# Refining a Minibinder Against a Winged Helix-Turn-Helix Regulator

The target is a winged helix-turn-helix transcriptional regulator from Actinomycetes.

Target sequence: MLDRIGTKWTSMAVKVLAEAHPQEVRFAELRRRMAGVSQKMLSVTLRGMVRDGLVARRVEPTVPPRVHYRLTDLGLSLEGPLSAIRNWAEEHMAEIDHANARADDLPPDA

Starting minibinder: SDEVRALRRALRFLRREVESAAERGGMSPKNVQPIKDWIRSISRRNVRDMSPDQARSLLAITREILRDIDELEREVIRRRRRRRRRRRRR

Co-folded model of the target and the binder:
Amino acid sequence: MLDRIGTKWTSMAVKVLAEAHPQEVRFAELRRRMAGVSQKMLSVTLRGMVRDGLVARRVEPTVPPRVHYRLTDLGLSLEGPLSAIRNWAEEHMAEIDHANARADDLPPDA
Amino acid sequence: SDEVRALRRALRFLRREVESAAERGGMSPKNVQPIKDWIRSISRRNVRDMSPDQARSLLAITREILRDIDELEREVIRRRRRRRRRRRRR
């Protein structure tokens, strides 16, 4: 349901960052936890989220530099609605699958 | 700004759509409440606290949530209608 490219990666990033909140998450860890995301797509997604005030970015001055991310209060607020949509979709898919299993015990309508 | 006004309009529409989906039995209270809470939190932000870019992003997110609700409801209705036809058996 939320698998459109821009919305999919934003939703997954919010989920991962909310699970860690208030702890910051490094870029490499985000990438590992967001199955299928490329480095380029994750960078684009996070840059947009930082621009929009959903994510705070912090550079640790190591060699090479380490970049850390966490949700702002605004970004954290999105976990509620995004989670609710995800839960609703899962609940309806389970309900439909259960009803289909019972219907499979009946002959097809000829 | 135009962006903030569009966002507020979309949030009012989302609230009505979520409440309507709950009345039709398509959306349980545990899934309705977080969306309503989010709408309230965004609605309480004043114009100074929200840049046009933030309003545009939140508007896009609000529209995606609206589309997801509409798509989920249509799919549930479609599958329930097919199940009813199978159960009638004539």
């Amino acid at each position: 349901m939320l698998d459109r490219i821009g919305t999919k990666w934003t939703s997954m990033a919010v989920k991962v960052l909310a699970e860690a909140h208030p702890q910051e998450v490094r870029f490499a860890e985000l990438r590992r936890r967001m199955a299928g995301v490329s480095q380029k797509m994750l960078s684009v997604t996070l840059r947009g989220m930082v621009r929009d005030g959903l994510v705070a970015r912090r550079v640790e001055p190591t060699v090479p530099p380490r970049v850390h991310y966490r949700l702002t209060d605004l970004g954290l607020s999105l976990e509620g609605p995004l989670s609710a949509i995800r839960n609703w979709a899962e609940e309806h898919m389970a309900e439909i699958d259960h009803a289909n299993a019972r219907a499979d015990d009946l002959p097809p309508d000829a | 700004s135009d962006e903030v006004r569009a966002l507020r309009r979309a949030l009012r529409f989302l609230r009505r759509e979520v409440e309507s989906a709950a009345e039709r039995g398509g959306m349980s209270p545990k899934n309705v409440q977080p969306i309503k809470d989010w709408i309230r939190s965004i609605s309480r932000r004043n114009v100074r606290d929200m840049s046009p870019d933030q309003a545009r992003s939140l508007l896009a997110i609000t529209r995606e949530i609206l589309r997801d609700i509409d798509e989920l409801e249509r799919e549930v209705i479609r599958r329930r209608r097919r199940r009813r036809r199978r159960r009638r058996r004539r």

Every structure and outcome described here was computed, not measured at the bench.

## I65L

The first variant carried I65L, in helix 3 of the binder, and ranked level with the incumbent, here the starting design, which therefore stayed in place. Ile65 had rested against the target's Ile85; Leu65 met the target's Pro81 instead. The pose moved, and binder Arg80 lost its salt bridge with target Glu95. The two side chains are equally greasy and equal in size, which may be why the change cost so little.

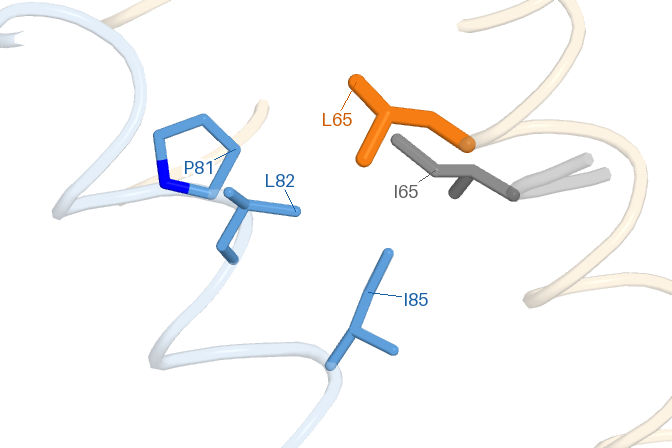
Close-up of I65L, with the old side chain in gray, the new one in orange and the target's Pro81, Leu82 and Ile85 in blue. Throughout, dashed lines are the polar contacts of just the one model drawn; the text follows the consensus of the predictions, so the two can differ.

## I35V

This swap, in helix 2 of the binder, was expected to leave affinity about where it was, and the incumbent stayed. Ile35 had touched the target's Pro81, Ala84 and Ile85, while the smaller Val35 kept only Pro81. Elsewhere, binder Ala21 gained contact with target Trp88, but Gly26 lost a backbone hydrogen bond to that same tryptophan, and Arg80 and Arg83 lost their contacts with Glu95 and Ala99. These mixed changes do not clearly account for the tie.

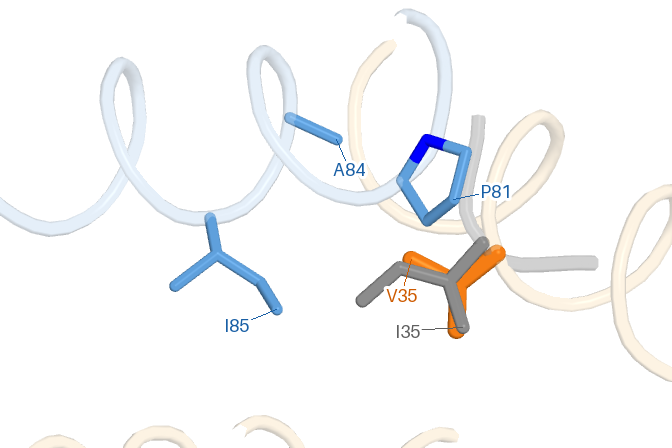
Close-up of I35V beside the target's Pro81, Ala84 and Ile85.

## R80Q

Replacing Arg80, in helix 3 of the binder, made for neither a better nor a poorer predicted binder, so the swap was not kept. The arginine had formed a salt bridge with the target's Glu95; the neutral glutamine held no lasting contact. Binder Glu73 and Arg83 also let go of target Trp88 and Ala99. The salt bridge probably contributed little to the prediction.

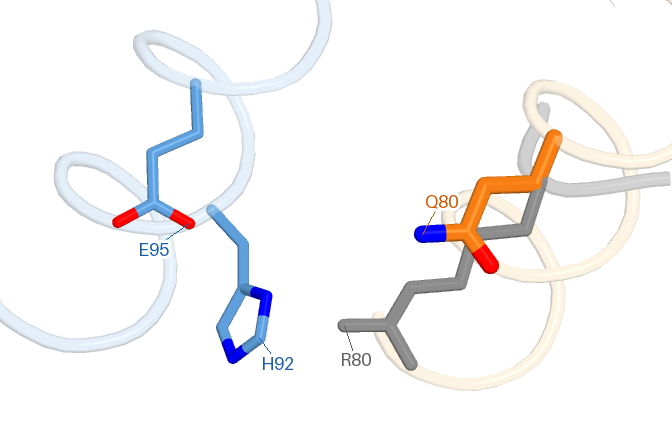
Close-up of R80Q near the target's His92 and Glu95.

## A60R

This variant, changed in helix 3 of the binder, ranked higher and became the new incumbent. Ala60 had made no lasting contact with the target. Arg60 formed a salt bridge with the target's Asp52, although it also sat near the like-charged Arg51. The pose moved, and binder Asp68 lost its contact with target Ile85. The new pairing of opposite charges probably helped, though the shift in pose may have played a part.

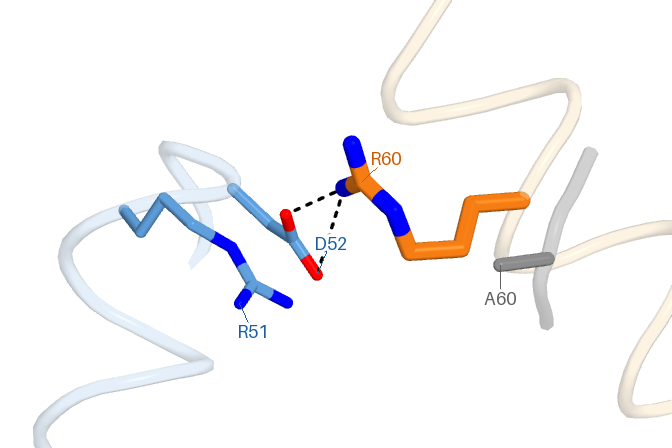
Close-up of A60R near the target's Arg51 and Asp52.

## I69H

Putting histidine at position 69, in helix 3 of the binder, was predicted to destabilize the complex, and the incumbent held. Ile69 had lain against the target's Ile85 and Trp88; His69 only grazed them. A polar ring was probably a poor substitute for a greasy side chain at this hydrophobic patch.

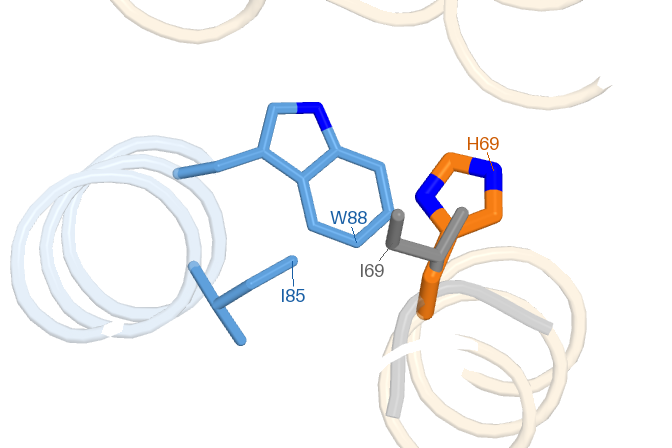
Close-up of I69H beside the target's Ile85 and Trp88.

## R60Y

Position 60 was changed again, this time from the incumbent's arginine to tyrosine, and the result was a poorer predicted binder. The swap was dropped. Arg60's salt bridge with target Asp52 disappeared, along with its closeness to Arg51, and Tyr60 had only a faint contact with the target's Asp3. Binder Asp68 regained its contact with target Ile85, but that did not rescue the ranking. Tyrosine has no positive charge to pair with the aspartate, a likely reason for the drop.

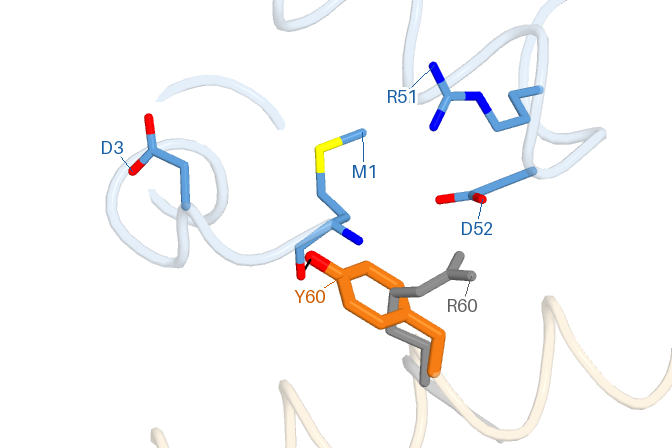
Close-up of R60Y near the target's Met1, Asp3, Arg51 and Asp52.

## D68R

Reversing the charge at position 68, in helix 3 of the binder, was expected to reduce affinity, so Asp68 stayed. The aspartate had hydrogen-bonded to the target's Thr7; Arg68 merely brushed Ile85. The pose moved as well, taking binder Arg60 away from target Arg51. Losing the acid's hydrogen bond probably hurt.

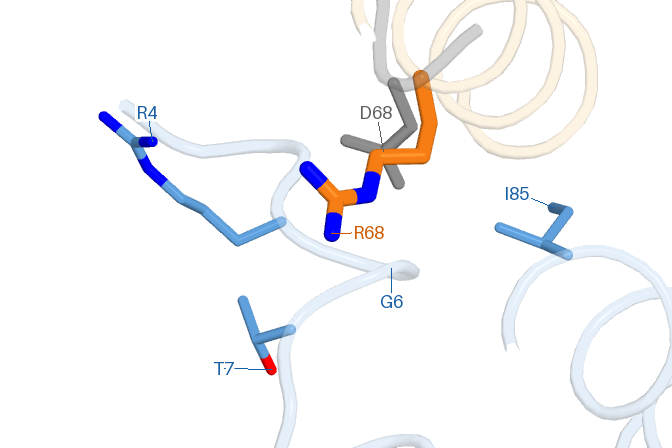
Close-up of D68R near the target's Arg4, Gly6, Thr7 and Ile85.

## W38F

Trading tryptophan for phenylalanine at position 38, in helix 2 of the binder, gave a variant that ranked lower, and the incumbent was kept. Phe38 still lay against the target's Ser77, Leu78 and Pro81, but Trp38's hydrogen bond to Ser77 was gone. Binder Ser57 gained a hydrogen bond to the backbone of target Asp52. Phenylalanine is aromatic but smaller, and its side chain cannot hydrogen-bond as tryptophan's can, which probably explains the loss.

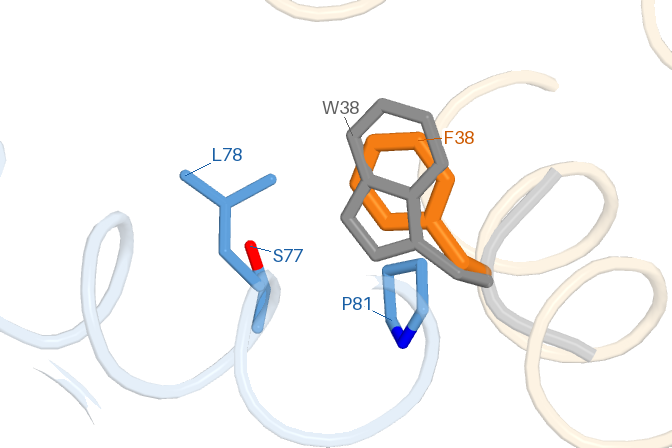
Close-up of W38F beside the target's Ser77, Leu78 and Pro81.

## W38M

With methionine at the same position, the complex was predicted to be strongly destabilized, a large drop, and Trp38 remained. Met38 kept contact with the target's Leu78 and Pro81 but lost Ser77 altogether, hydrogen bond included. Binder Gly25 gained a backbone hydrogen bond to target Trp88, without making up the difference. Methionine is greasy but has no aromatic ring, so it probably replaced even less of what tryptophan had offered.

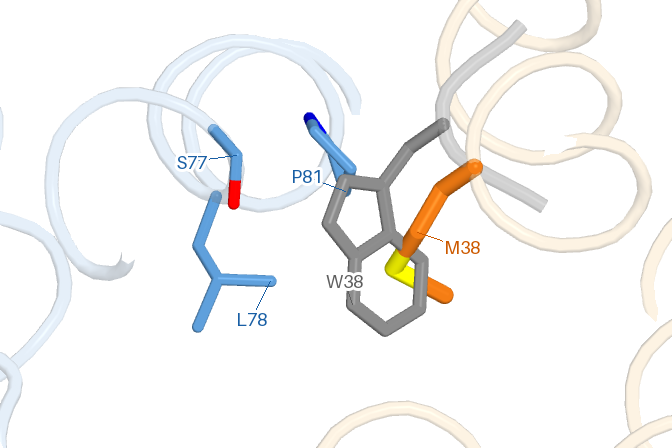
Close-up of W38M beside the target's Ser77, Leu78 and Pro81.

## R89M

This swap, near the end of the binder's helix 3, left the predicted ranking essentially unchanged, and it was not adopted. Neither Arg89 nor Met89 made a lasting contact with the target. With nothing at the interface to lose or gain, a flat result is unsurprising.

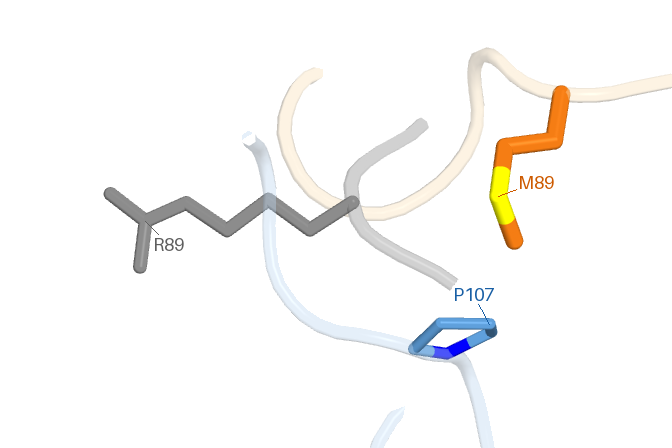
Close-up of R89M near the target's Pro107, with the old binder laid onto the new pose.

## E64D

Shortening the acid at position 64, in helix 3 of the binder, gave a better predicted binder, and E64D joined A60R in the incumbent. The side chain itself explains little: Glu64 and Asp64 both made only slight contact with the target's Thr7. The visible gains were elsewhere, where binder Leu72 and Glu75 came to rest against target Met1. How a swap between two acids brought that about is not clear from the contacts.

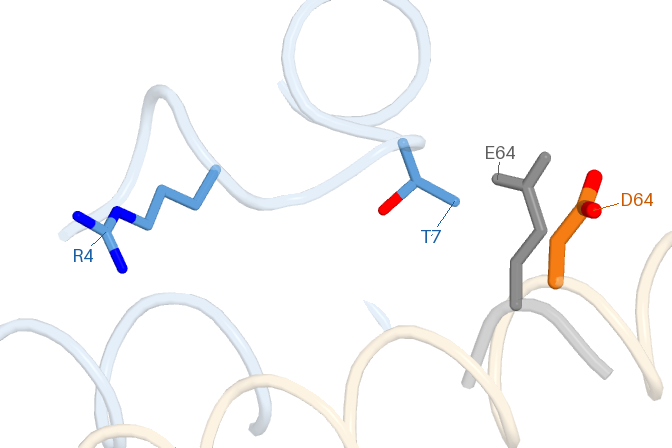
Close-up of E64D near the target's Arg4 and Thr7.

## D68M

Methionine at position 68 was predicted to weaken the complex, and the incumbent kept its aspartate. Asp68 had touched the target's Ile5, Thr7 and Ile85, and had hydrogen-bonded to Thr7 and to the backbone of Gly6 and Thr7. Met68 kept contact with Thr7 and Ile85 but lost every hydrogen bond. Binder Ile69 gained Ile85, while Arg60 and Leu72 lost contact with target Arg51 and Ile5, and binder Arg78 moved away from the like-charged Arg4. A greasy side chain probably could not replace the polar contacts.

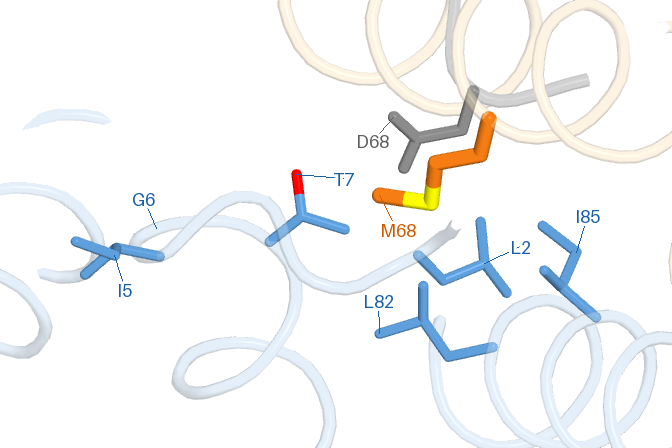
Close-up of D68M near the target's Leu2, Ile5, Gly6, Thr7, Leu82 and Ile85.

## N31H

Swapping asparagine for histidine at position 31, in helix 2 of the binder, was expected to neither enhance nor reduce affinity, so Asn31 stayed. His31 kept the contacts with the target's Ala84 and Trp88 and the hydrogen bond to Glu91, and it added contact with Asn87. Both side chains are polar and can hydrogen-bond, which fits the similar ranking.

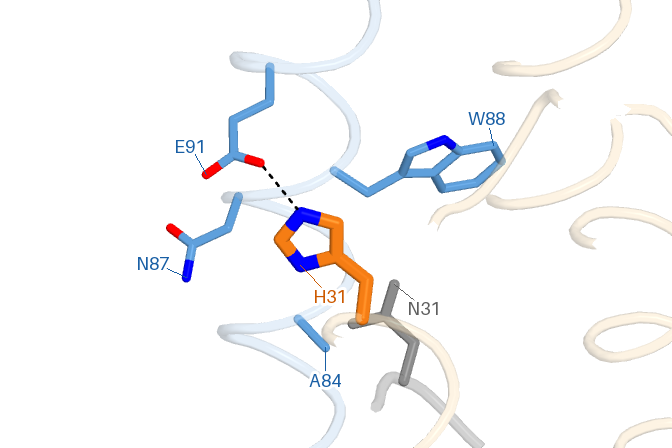
Close-up of N31H near the target's Ala84, Asn87, Trp88 and Glu91.

## L58V

The smaller valine at position 58, in helix 3 of the binder, made a poorer predicted binder, and the swap was set aside. Both Leu58 and Val58 lay against the target's Leu74. The listed losses were elsewhere: binder Asp68 gave up its contact with target Ile5 and its hydrogen bond to the backbone of Thr7, and Leu72 also lost Ile5. Valine's smaller greasy surface may have filled the site less well.

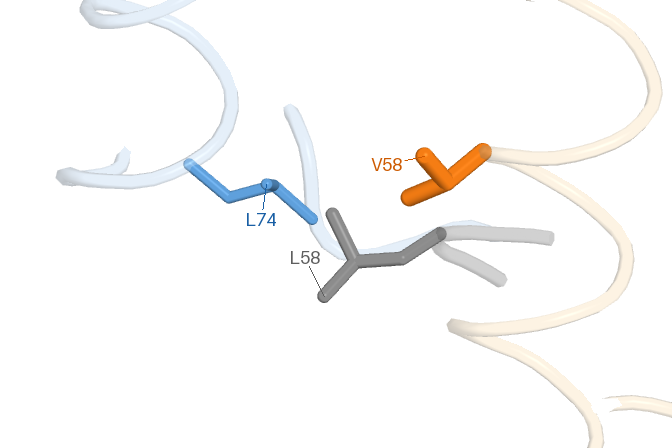
Close-up of L58V beside the target's Leu74.

## N31E

Glutamate at position 31 made the variant rank lower, and it was not carried forward. Glu31 still touched the target's Trp88, but it lost Ala84 and replaced the hydrogen bond to Glu91 with a nearby like charge. Binder Asp68 gained a salt bridge with target Arg4 but lost Ile5 and a hydrogen bond to the backbone of Gly6, while Arg60 lost its contact with Arg51. Repulsion between the two glutamates is the likely problem.

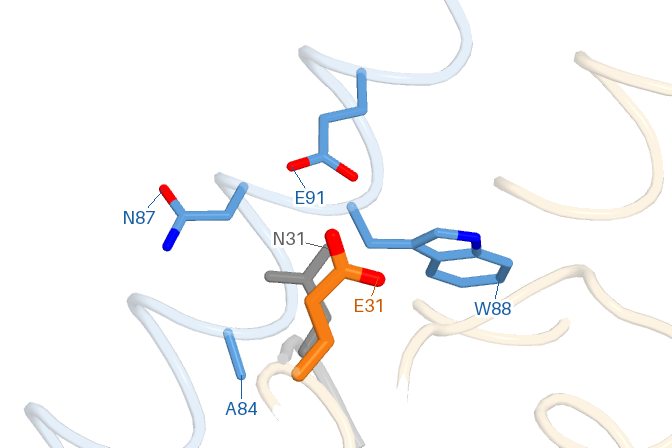
Close-up of N31E near the target's Ala84, Asn87, Trp88 and Glu91.

## N31F

Phenylalanine at the same position was also predicted to destabilize the complex, and Asn31 held its place. Phe31 touched more of the target, reaching Ala84, Asn87, Trp88 and Glu91, but could not keep the hydrogen bond to Glu91. Elsewhere, the binder's Ile35, Arg60 and Asp68 lost contacts with target Ala84, Arg51 and the backbone of Gly6. Extra greasy surface probably did not repay the lost polar contact.

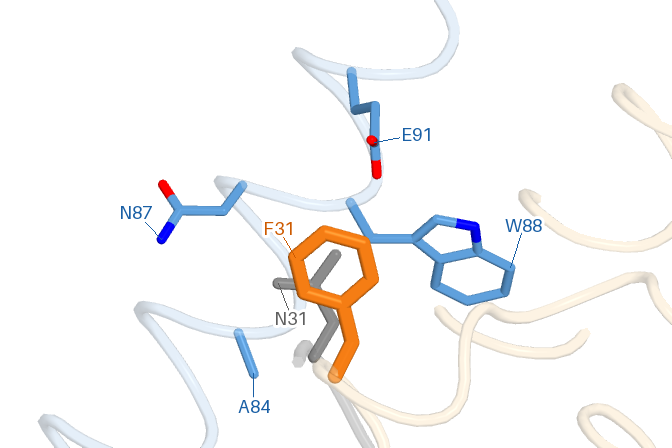
Close-up of N31F near the target's Ala84, Asn87, Trp88 and Glu91.

## R87M

Removing the charge at position 87, late in the binder's helix 3, made no real difference to the predicted ranking, and the arginine stayed. Arg87 had only skimmed the target's Ala103, and Met87 made no lasting contact. So slight a contact probably left little to lose.

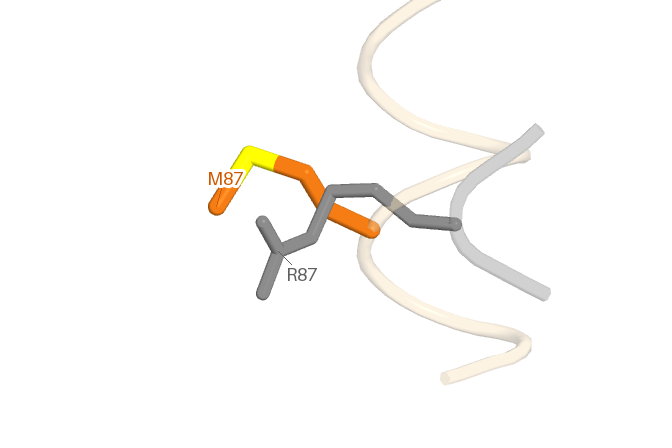
Close-up of R87M, with the old binder laid onto the new pose and no target residue close enough to be drawn.

## L72I

Isoleucine at position 72, in helix 3 of the binder, was predicted to stabilize the complex, and L72I was carried forward. Leu72 and Ile72 touched the same target residues: Met1, Ile5, Trp88 and Ala89. What changed lay nearby, where binder Ile35 and Ile69 both gained contact with target Ile85. The two side chains are equal in size and differ only in branching, so a slightly better fit is possible, but the contacts do not prove it.

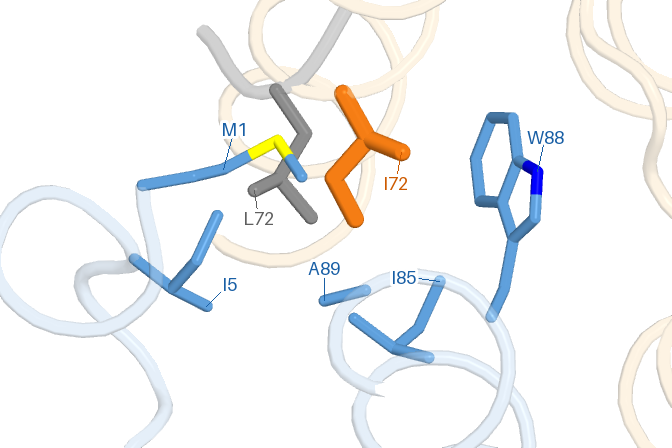
Close-up of L72I beside the target's Met1, Ile5, Ile85, Trp88 and Ala89.

## The best design

The overall best was the last incumbent, which combined A60R, E64D and L72I. It ranked far above the starting design.

Final minibinder: SDEVRALRRALRFLRREVESAAERGGMSPKNVQPIKDWIRSISRRNVRDMSPDQARSLLRITRDILRDIDEIEREVIRRRRRRRRRRRRR

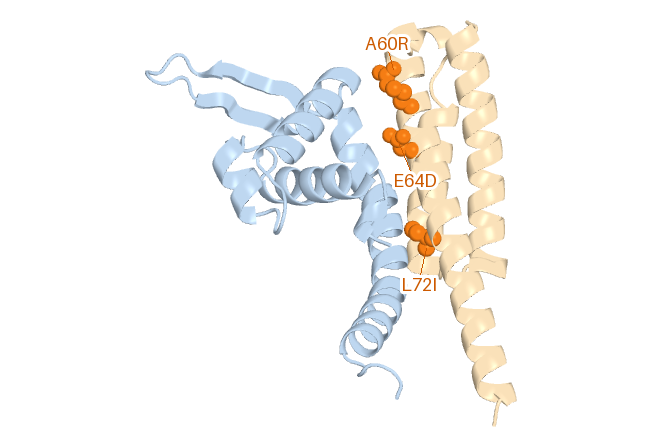
The whole final complex, with the target in pale blue, the binder in pale orange and the side chains changed by A60R, E64D and L72I as orange spheres.

## What this target wants from a binder

The predictions favor a greasy face on the binder, set against the target's Leu74, Leu78, Pro81, Ile85 and Trp88. Position 38 carries much of it and favors tryptophan: phenylalanine ranked lower and methionine far lower. Position 58 favors leucine over valine, and position 69 favors isoleucine over histidine. Positions 35 and 65 tolerated a close greasy relative, while position 72 gained from one, for reasons that remain uncertain.

Around that face, polar side chains need to match their neighbors. Position 68 favors aspartate, which can hydrogen-bond around the target's Gly6 and Thr7; neither arginine nor methionine replaced it. Position 31 favors a neutral polar side chain beside target Glu91, with asparagine and histidine about equal. Position 60 favors arginine, near target Asp52, over both alanine and tyrosine. Position 64 favored the shorter acid, though its own contacts do not say why.

The predictions advise against a negative charge facing Glu91, a polar ring against Ile85 and Trp88, and trading hydrogen bonds for greasy bulk at positions 31 and 68. Changes at positions 80, 87 and 89 made little difference, so effort is better spent on the central contacts.